Side-chain replacements in a minibinder against a DUF3558 domain-containing protein

The target was a DUF3558 domain-containing protein from Actinoallomurus iriomotensis.

Target sequence: MQWRTMTAARVVPMAVCAVLSVAGCSAEKHHPAFSDAGRFTETPDSCALMPPSLVKRLIGAAVAGERVDDKAVTEEQECSWMKVADADHPDAQFGQVTVFVQRGTENSVDNAVQAIIKGHDKELTQTGCTPARGITVDQSCVFPDTGIPLVAFRTSNLFVRVTCSVRNPNMCSGGQRQATAELLAKTVLQKL

Starting binder sequence: MSQEEIKEEVEFLRYQFDQLVRVYERRPARPGQNEELANFLKAVKIKLDRKEEELKDYSGEDAEKLQKEIEELKEETEEAIKKYEQ

Predicted complex (target, then binder):
């Protein structure tokens, strides 16, 4: 719902244009990377985007990822890896990593990309962002160390956000935050 | 533990509480999950009781505000435990 999809539900001309043209749809002929694009036609499996070994390194435990998204919203997925304390071991530290993905869905790659840009531009350009270095994406933001989100990026019509919340030791805050954020973004990107 | 450190721990316990409830409400249901959640929430309550005891060494307006925050989170945690234990 962060992009404009409501009025386009009955627009057919892009598909009809593609059928009427031997060289392809005219609306997409000026999209030079379309055949090479990382355009996402399916929402990635959010639980597949983090190696278990990296989760264990971040939160100190081997835990299974759990889907925590609203399944009625098929363009979004979110996975949570959570280490908890129980009443018998209350001194164990809580830790959590999440991966959220959202795919832009529209009648063309360009429109799907614009939907994601419109929906996440404020987040991706907020004050205190630094770029995630060492990865090739269209936008990135290592979030200011004032909350739980750690890093987000956009590549084509896909938005990704990784959160990391741990207590001692904490790779996701302070002097290690930037490097950890860049490692996580790179890891997720490589699995896309 | 300083008063600021106590505050940071309480904020983290709020996050832990919120995420426990969120994850268990959203993942596929499985046998025993309510008892499991209640057990994890009891760990949150134990830690809150400890922070409340540590805060007794402090006074002033900021300590009173933090005490109220602890009491609110304890009430929420106890209600959630009761709900999931039936």

All complexes were computer models, and the binding outcomes drawn from them were predictions rather than measurements.

Variant 1 introduced D18E/K47Q into the starting binder, the initial baseline. In helix 1, Asp18 had no stable target contact; in helix 2, Lys47 hydrogen-bonded to the backbone of target Pro90 and Ala92. Predicted affinity increased, and this variant became the baseline. Gln47 kept the Pro90 bond and added one to target Asp91, while Glu18 remained free. An amide, both donor and acceptor, may have suited this loop, although neither replacement was tested alone.

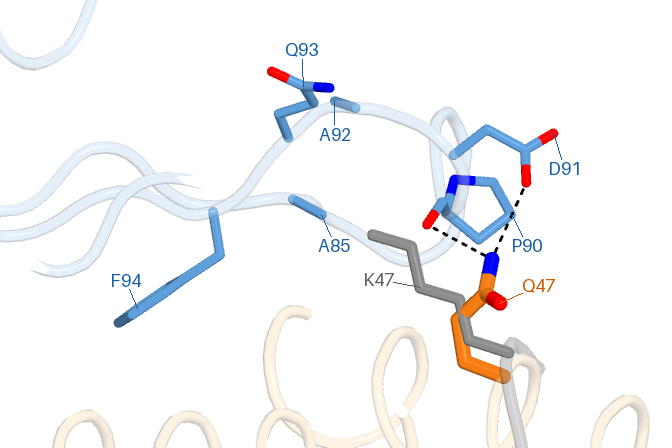
K47Q beside target Pro90, Asp91 and Ala92, with the old side chain gray, the new one orange and target residues blue. Here and below, any dashes link polar atoms that lie close in one sampled model; the text counts only contacts that most of the models share.

Variant 2, R30L, replaced a loop arginine that formed a salt bridge with target Glu66. Predicted affinity decreased. Leu30 found no lasting partner, probably because a hydrocarbon side chain could not pair with the carboxylate.

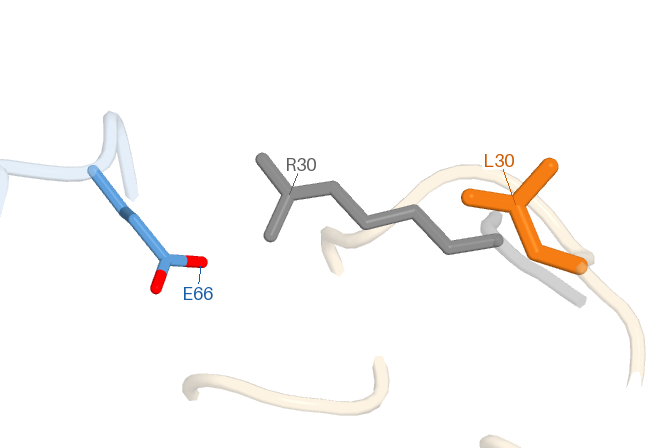
R30L with target Glu66.

In variant 3, R22N changed a helix 1 arginine that was salt-bridged to target Glu78. The result was a decrease in predicted affinity. Asn22 made no persistent contact, presumably lacking both the reach and the charge of arginine.

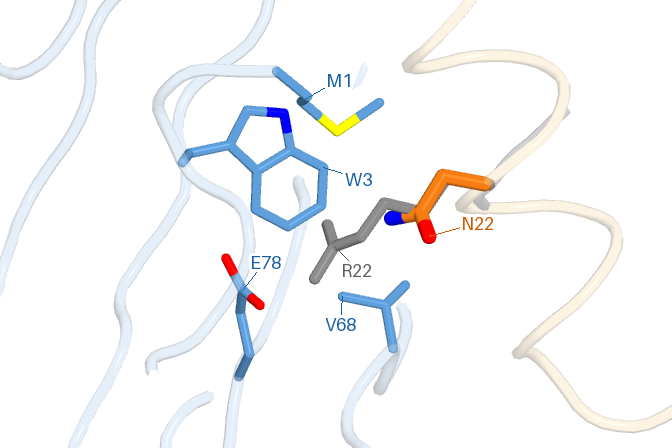
R22N with target Glu78 and Val68.

Variant 4 combined E9M/Y15N/L20N in helix 1. Glu9 had formed a salt bridge with target Arg167, and Leu20 had rested against target Met82 and Val84. Tyr15 had contacted target Phe94, Ile148 and Ser165 and hydrogen-bonded to Gln96. Predicted affinity decreased sharply. The complex could not be modeled reliably, leaving the new contacts unknown. Removing a charge pair and two large packing residues together plausibly undermined the interface.

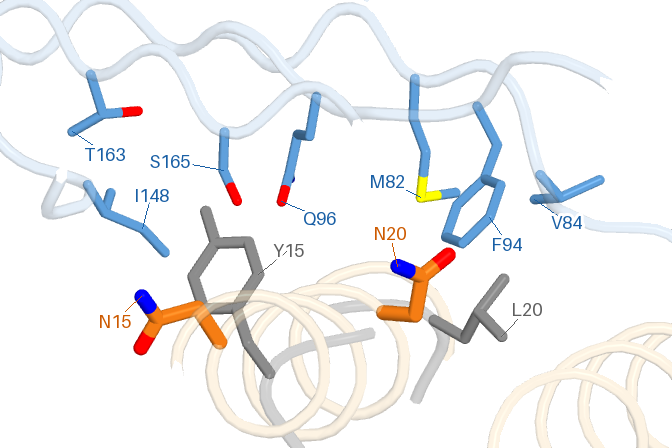
Y15N and L20N among target Met82, Val84, Phe94, Gln96 and Ile148.

Variant 5 carried Y15R/E18Q/V23A, also in helix 1. Tyr15 lay against target Phe94, Ile148 and Ser165, Glu18 was unengaged, and Val23 met target Val68 and Met82. Predicted affinity decreased. Arg15 retained Ile148 and hydrogen-bonded to Ser165 but lost Phe94 and Gln96; Gln18 stayed free, and Ala23 only grazed its partners. Poorer nonpolar packing may have outweighed contacts gained elsewhere, including one between binder Leu20 and target Phe94.

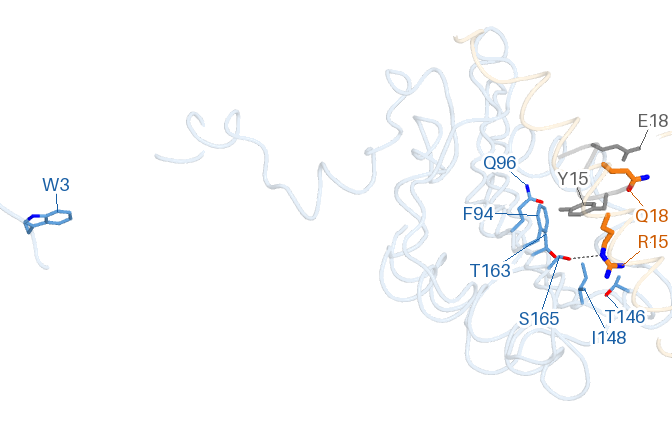
Y15R and E18Q with target Trp3, Phe94, Gln96, Ile148 and Ser165.

Variant 6 made the single replacement K83Y in helix 3, where Lys83 had no consistent target contact. Predicted affinity increased, making this the new baseline. Tyr83 settled against target Trp3, and its ring probably supplied a broad packing surface for the indole that flexible, charged lysine had not.

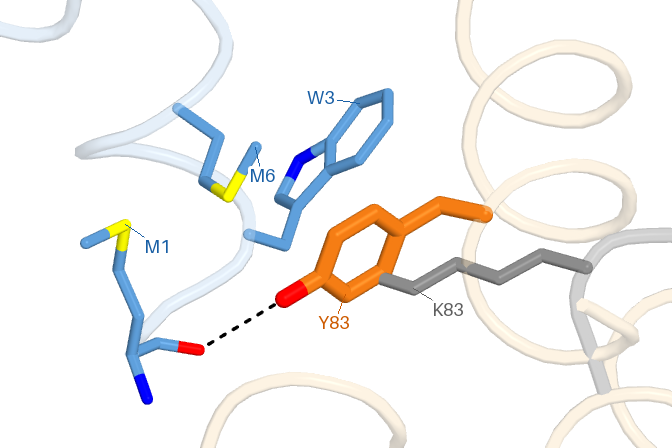
K83Y near target Met1, Trp3 and Met6.

Variant 7 was F12K/Y83D. Phe12, in helix 1, had contacted target Phe94, Ser165, Val166 and Arg167, while Tyr83 had covered target Trp3. A large decrease in predicted affinity followed. The binder shifted, and its Arg30 lost the salt bridge to target Glu66. Lys12 hydrogen-bonded to the backbone of target Val166 and Arg167 but left Phe94, and Asp83 had no stable contact. Charged groups were apparently poor substitutes for the rings, though their separate costs were unresolved.

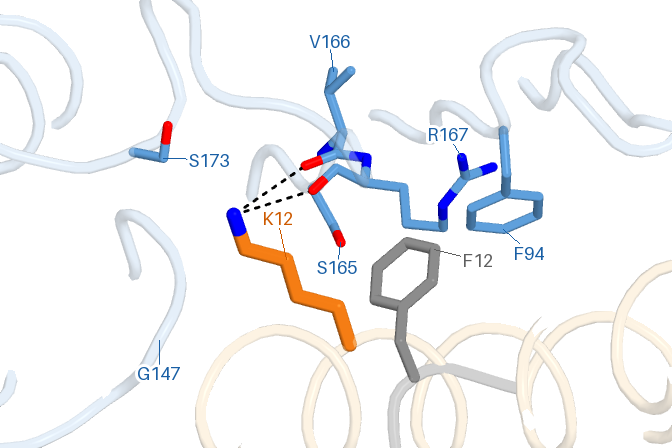
F12K with target Phe94, Ser165, Val166 and Arg167.

Variant 8, E35A, altered a helix 2 glutamate with no regular target partner. Predicted affinity was essentially unchanged, and the baseline was kept. Ala35 was also unengaged, suggesting that this position mattered little. Binder Lys51 came near the like-charged target Arg167 without evident cost.

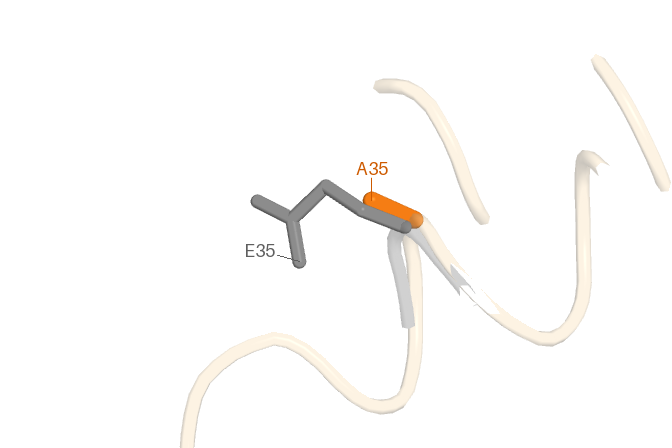
E35A, with no target residue near enough to draw.

Variant 9 combined N39S/I46L/Y83V. In helix 2, Asn39 had hydrogen-bonded to the backbone of target Ala87, partly through its own backbone, and Ile46 had contacted target Pro90; Tyr83 lay on target Trp3. Predicted affinity decreased markedly. Leu46 kept Pro90, but Ser39 only brushed target Asp86 and Ala87, and Val83 lost Trp3. Valine was probably too short despite being nonpolar, and the lost Ala87 bonds may have added to the cost.

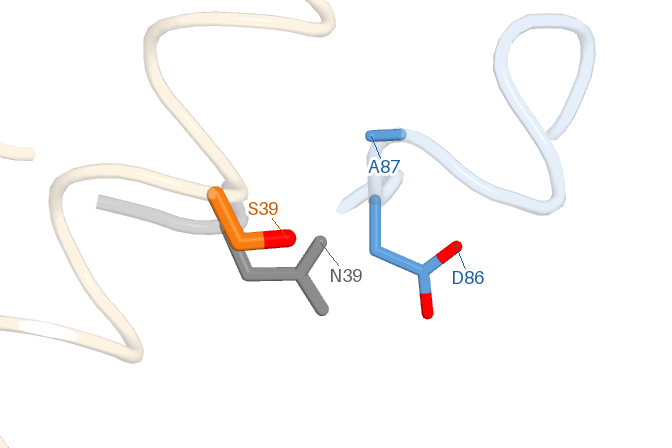
N39S beside target Asp86 and Ala87.

In variant 10, K42F replaced a helix 2 lysine that made only glancing contact with target Ala87. Predicted affinity decreased. Phe42 packed against Ala87, but binder Asn39 lost its backbone-to-backbone hydrogen bond with that residue. The bulky ring may have disturbed a pairing worth more than the added contact.

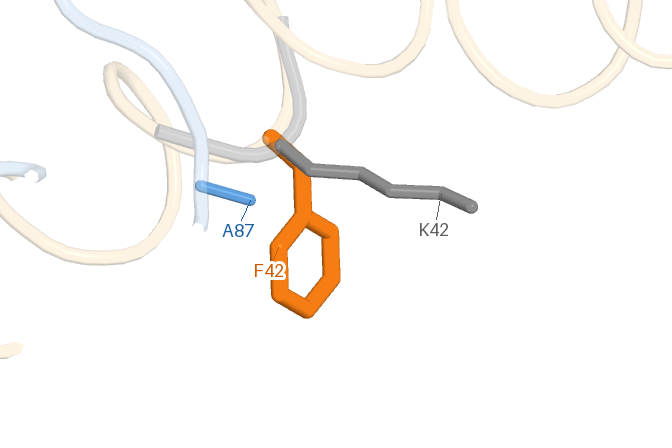
K42F beside target Ala87.

Variant 11, Q47S, changed the glutamine that hydrogen-bonded to target Asp91 and the Pro90 backbone. This decreased predicted affinity. Ser47 scarcely reached Pro90, and binder Asn39 lost its bonds to target Ala87. Serine seemed too short to hold this loop, and new packing elsewhere, on target Trp3 and Ala85, did not compensate.

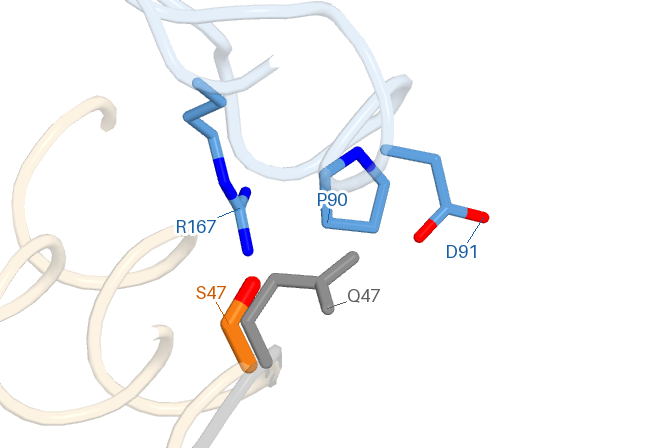
Q47S with target Pro90, Asp91 and Arg167.

Variant 12 carried F12Y/Y15I/Q16Y. All three original helix 1 residues had contacted target Phe94, with Phe12 also meeting target Ser165 through Arg167, and Tyr15 meeting Gln96, Ile148 and Ser165. Predicted affinity decreased substantially. Tyr12 and Tyr16 kept their packing and added hydrogen bonds to the target backbone, but Ile15 retained only Ile148, and binder Arg30 lost target Glu66. The missing ring at position 15 may have been responsible, though strain from the new tyrosines could not be excluded.

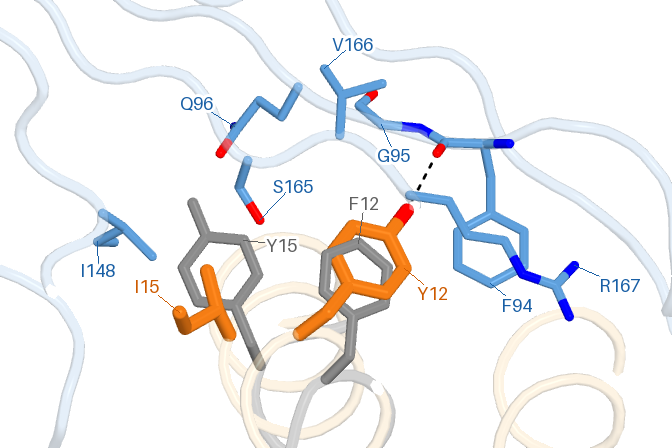
F12Y and Y15I among target Phe94, Gly95, Gln96, Ile148 and Ser165.

Variant 13 was Y15F/R27K/E72K. Tyr15 had hydrogen-bonded to target Gln96 alongside its ring contacts, loop residue Arg27 had been salt-bridged to target Glu66, and Glu72 in helix 3 had been unengaged. Predicted affinity increased, and the variant became the baseline. Phe15 kept target Phe94, Ile148 and Ser165, suggesting that the hydroxyl was dispensable. Lys27 touched Glu66 without a salt bridge, and Lys72 stayed free. Elsewhere, binder Phe17 met target Trp3 and binder Glu76 paired with target Arg4, although binder Arg14 also approached that positive charge. These contacts may have contributed, but no single replacement could be credited.

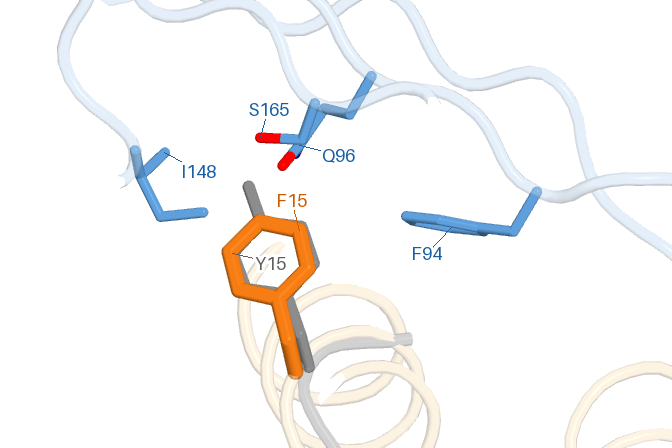
Y15F with target Phe94, Gln96, Ile148 and Ser165.

Variant 14 combined V21I/N39S/K42H. Val21, in helix 1, now lay against target Trp3, while Asn39 hydrogen-bonded to target Ala87 and Lys42 grazed it. Predicted affinity decreased. All three new residues preserved these contacts, so local changes did not explain the result. Further away, binder Phe12 lost target Ser165 and binder Leu20 lost target Phe94.

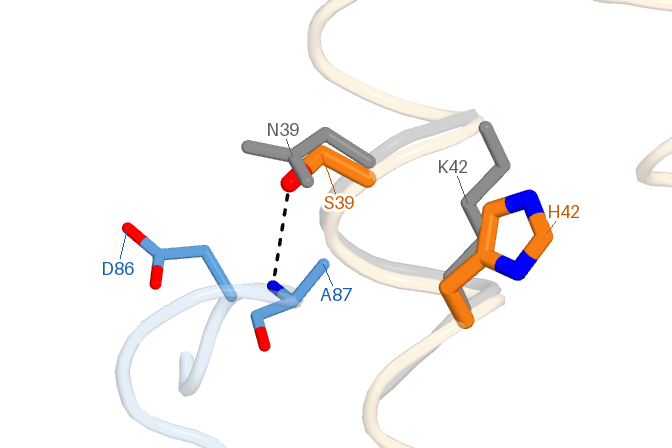
N39S and K42H beside target Asp86 and Ala87.

Variant 15 was E18Y/Y84H. In this baseline, Glu18 formed a salt bridge with target Arg4, and Tyr84 in helix 3 contacted target Met1 and Trp3. Predicted affinity decreased steeply. Neither new residue held a contact, the binder shifted, and its Phe17 and Glu76 lost target Trp3 and Arg4, respectively. Removing the charge and substituting a smaller, more polar ring probably released the target's N-terminal segment.

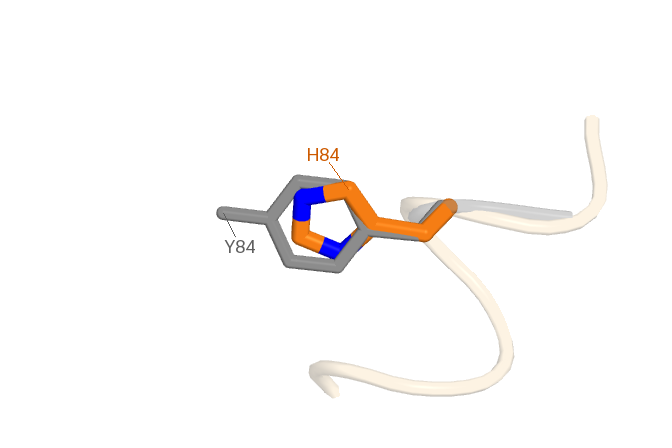
Y84H, with the previous binder overlaid on the new pose and no target residue near enough to draw.

Variant 13 was the best design overall, carrying Y15F/D18E/R27K/K47Q/E72K/K83Y relative to the start. Its predicted affinity was far higher, and its interface was modeled with confidence.

Final binder sequence: MSQEEIKEEVEFLRFQFEQLVRVYERKPARPGQNEELANFLKAVKIQLDRKEEELKDYSGEDAEKLQKEIEKLKEETEEAIKYYEQ

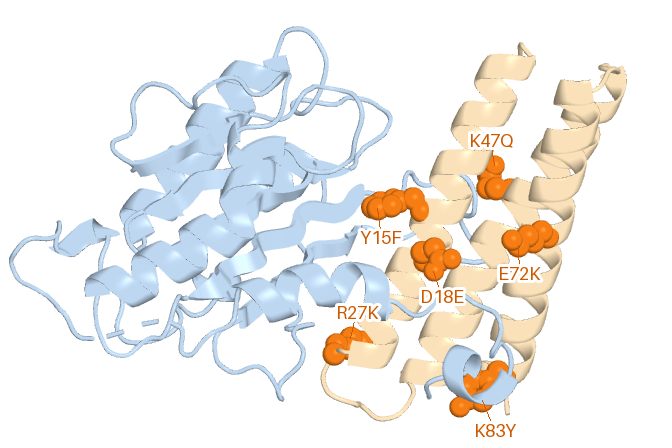
The final complex, with the target pale blue, the binder pale orange and side chains that differ from the start as orange spheres.

Overall, the predictions favored aromatic rings at binder positions 12 and 15 against target Phe94 and its neighbors, with nonpolar Leu20 and Val23 near target Met82, although these were changed only in combinations. They also favored covering target Trp3 with binder Tyr83, supported by Phe17, Val21 and Tyr84. Binder Arg22 and Arg30 were preferred opposite target Glu78 and Glu66, and the best model placed binder glutamates 18 and 76 against target Arg4, and Glu9 against target Arg167. Along the target loop from Ala87 to Asp91, the models favored binder Asn39 and the long, polar Gln47. They disfavored removing salt bridges at binder positions 22 and 30, exchanging interface rings for small or charged residues, and placing a bulky ring at position 42.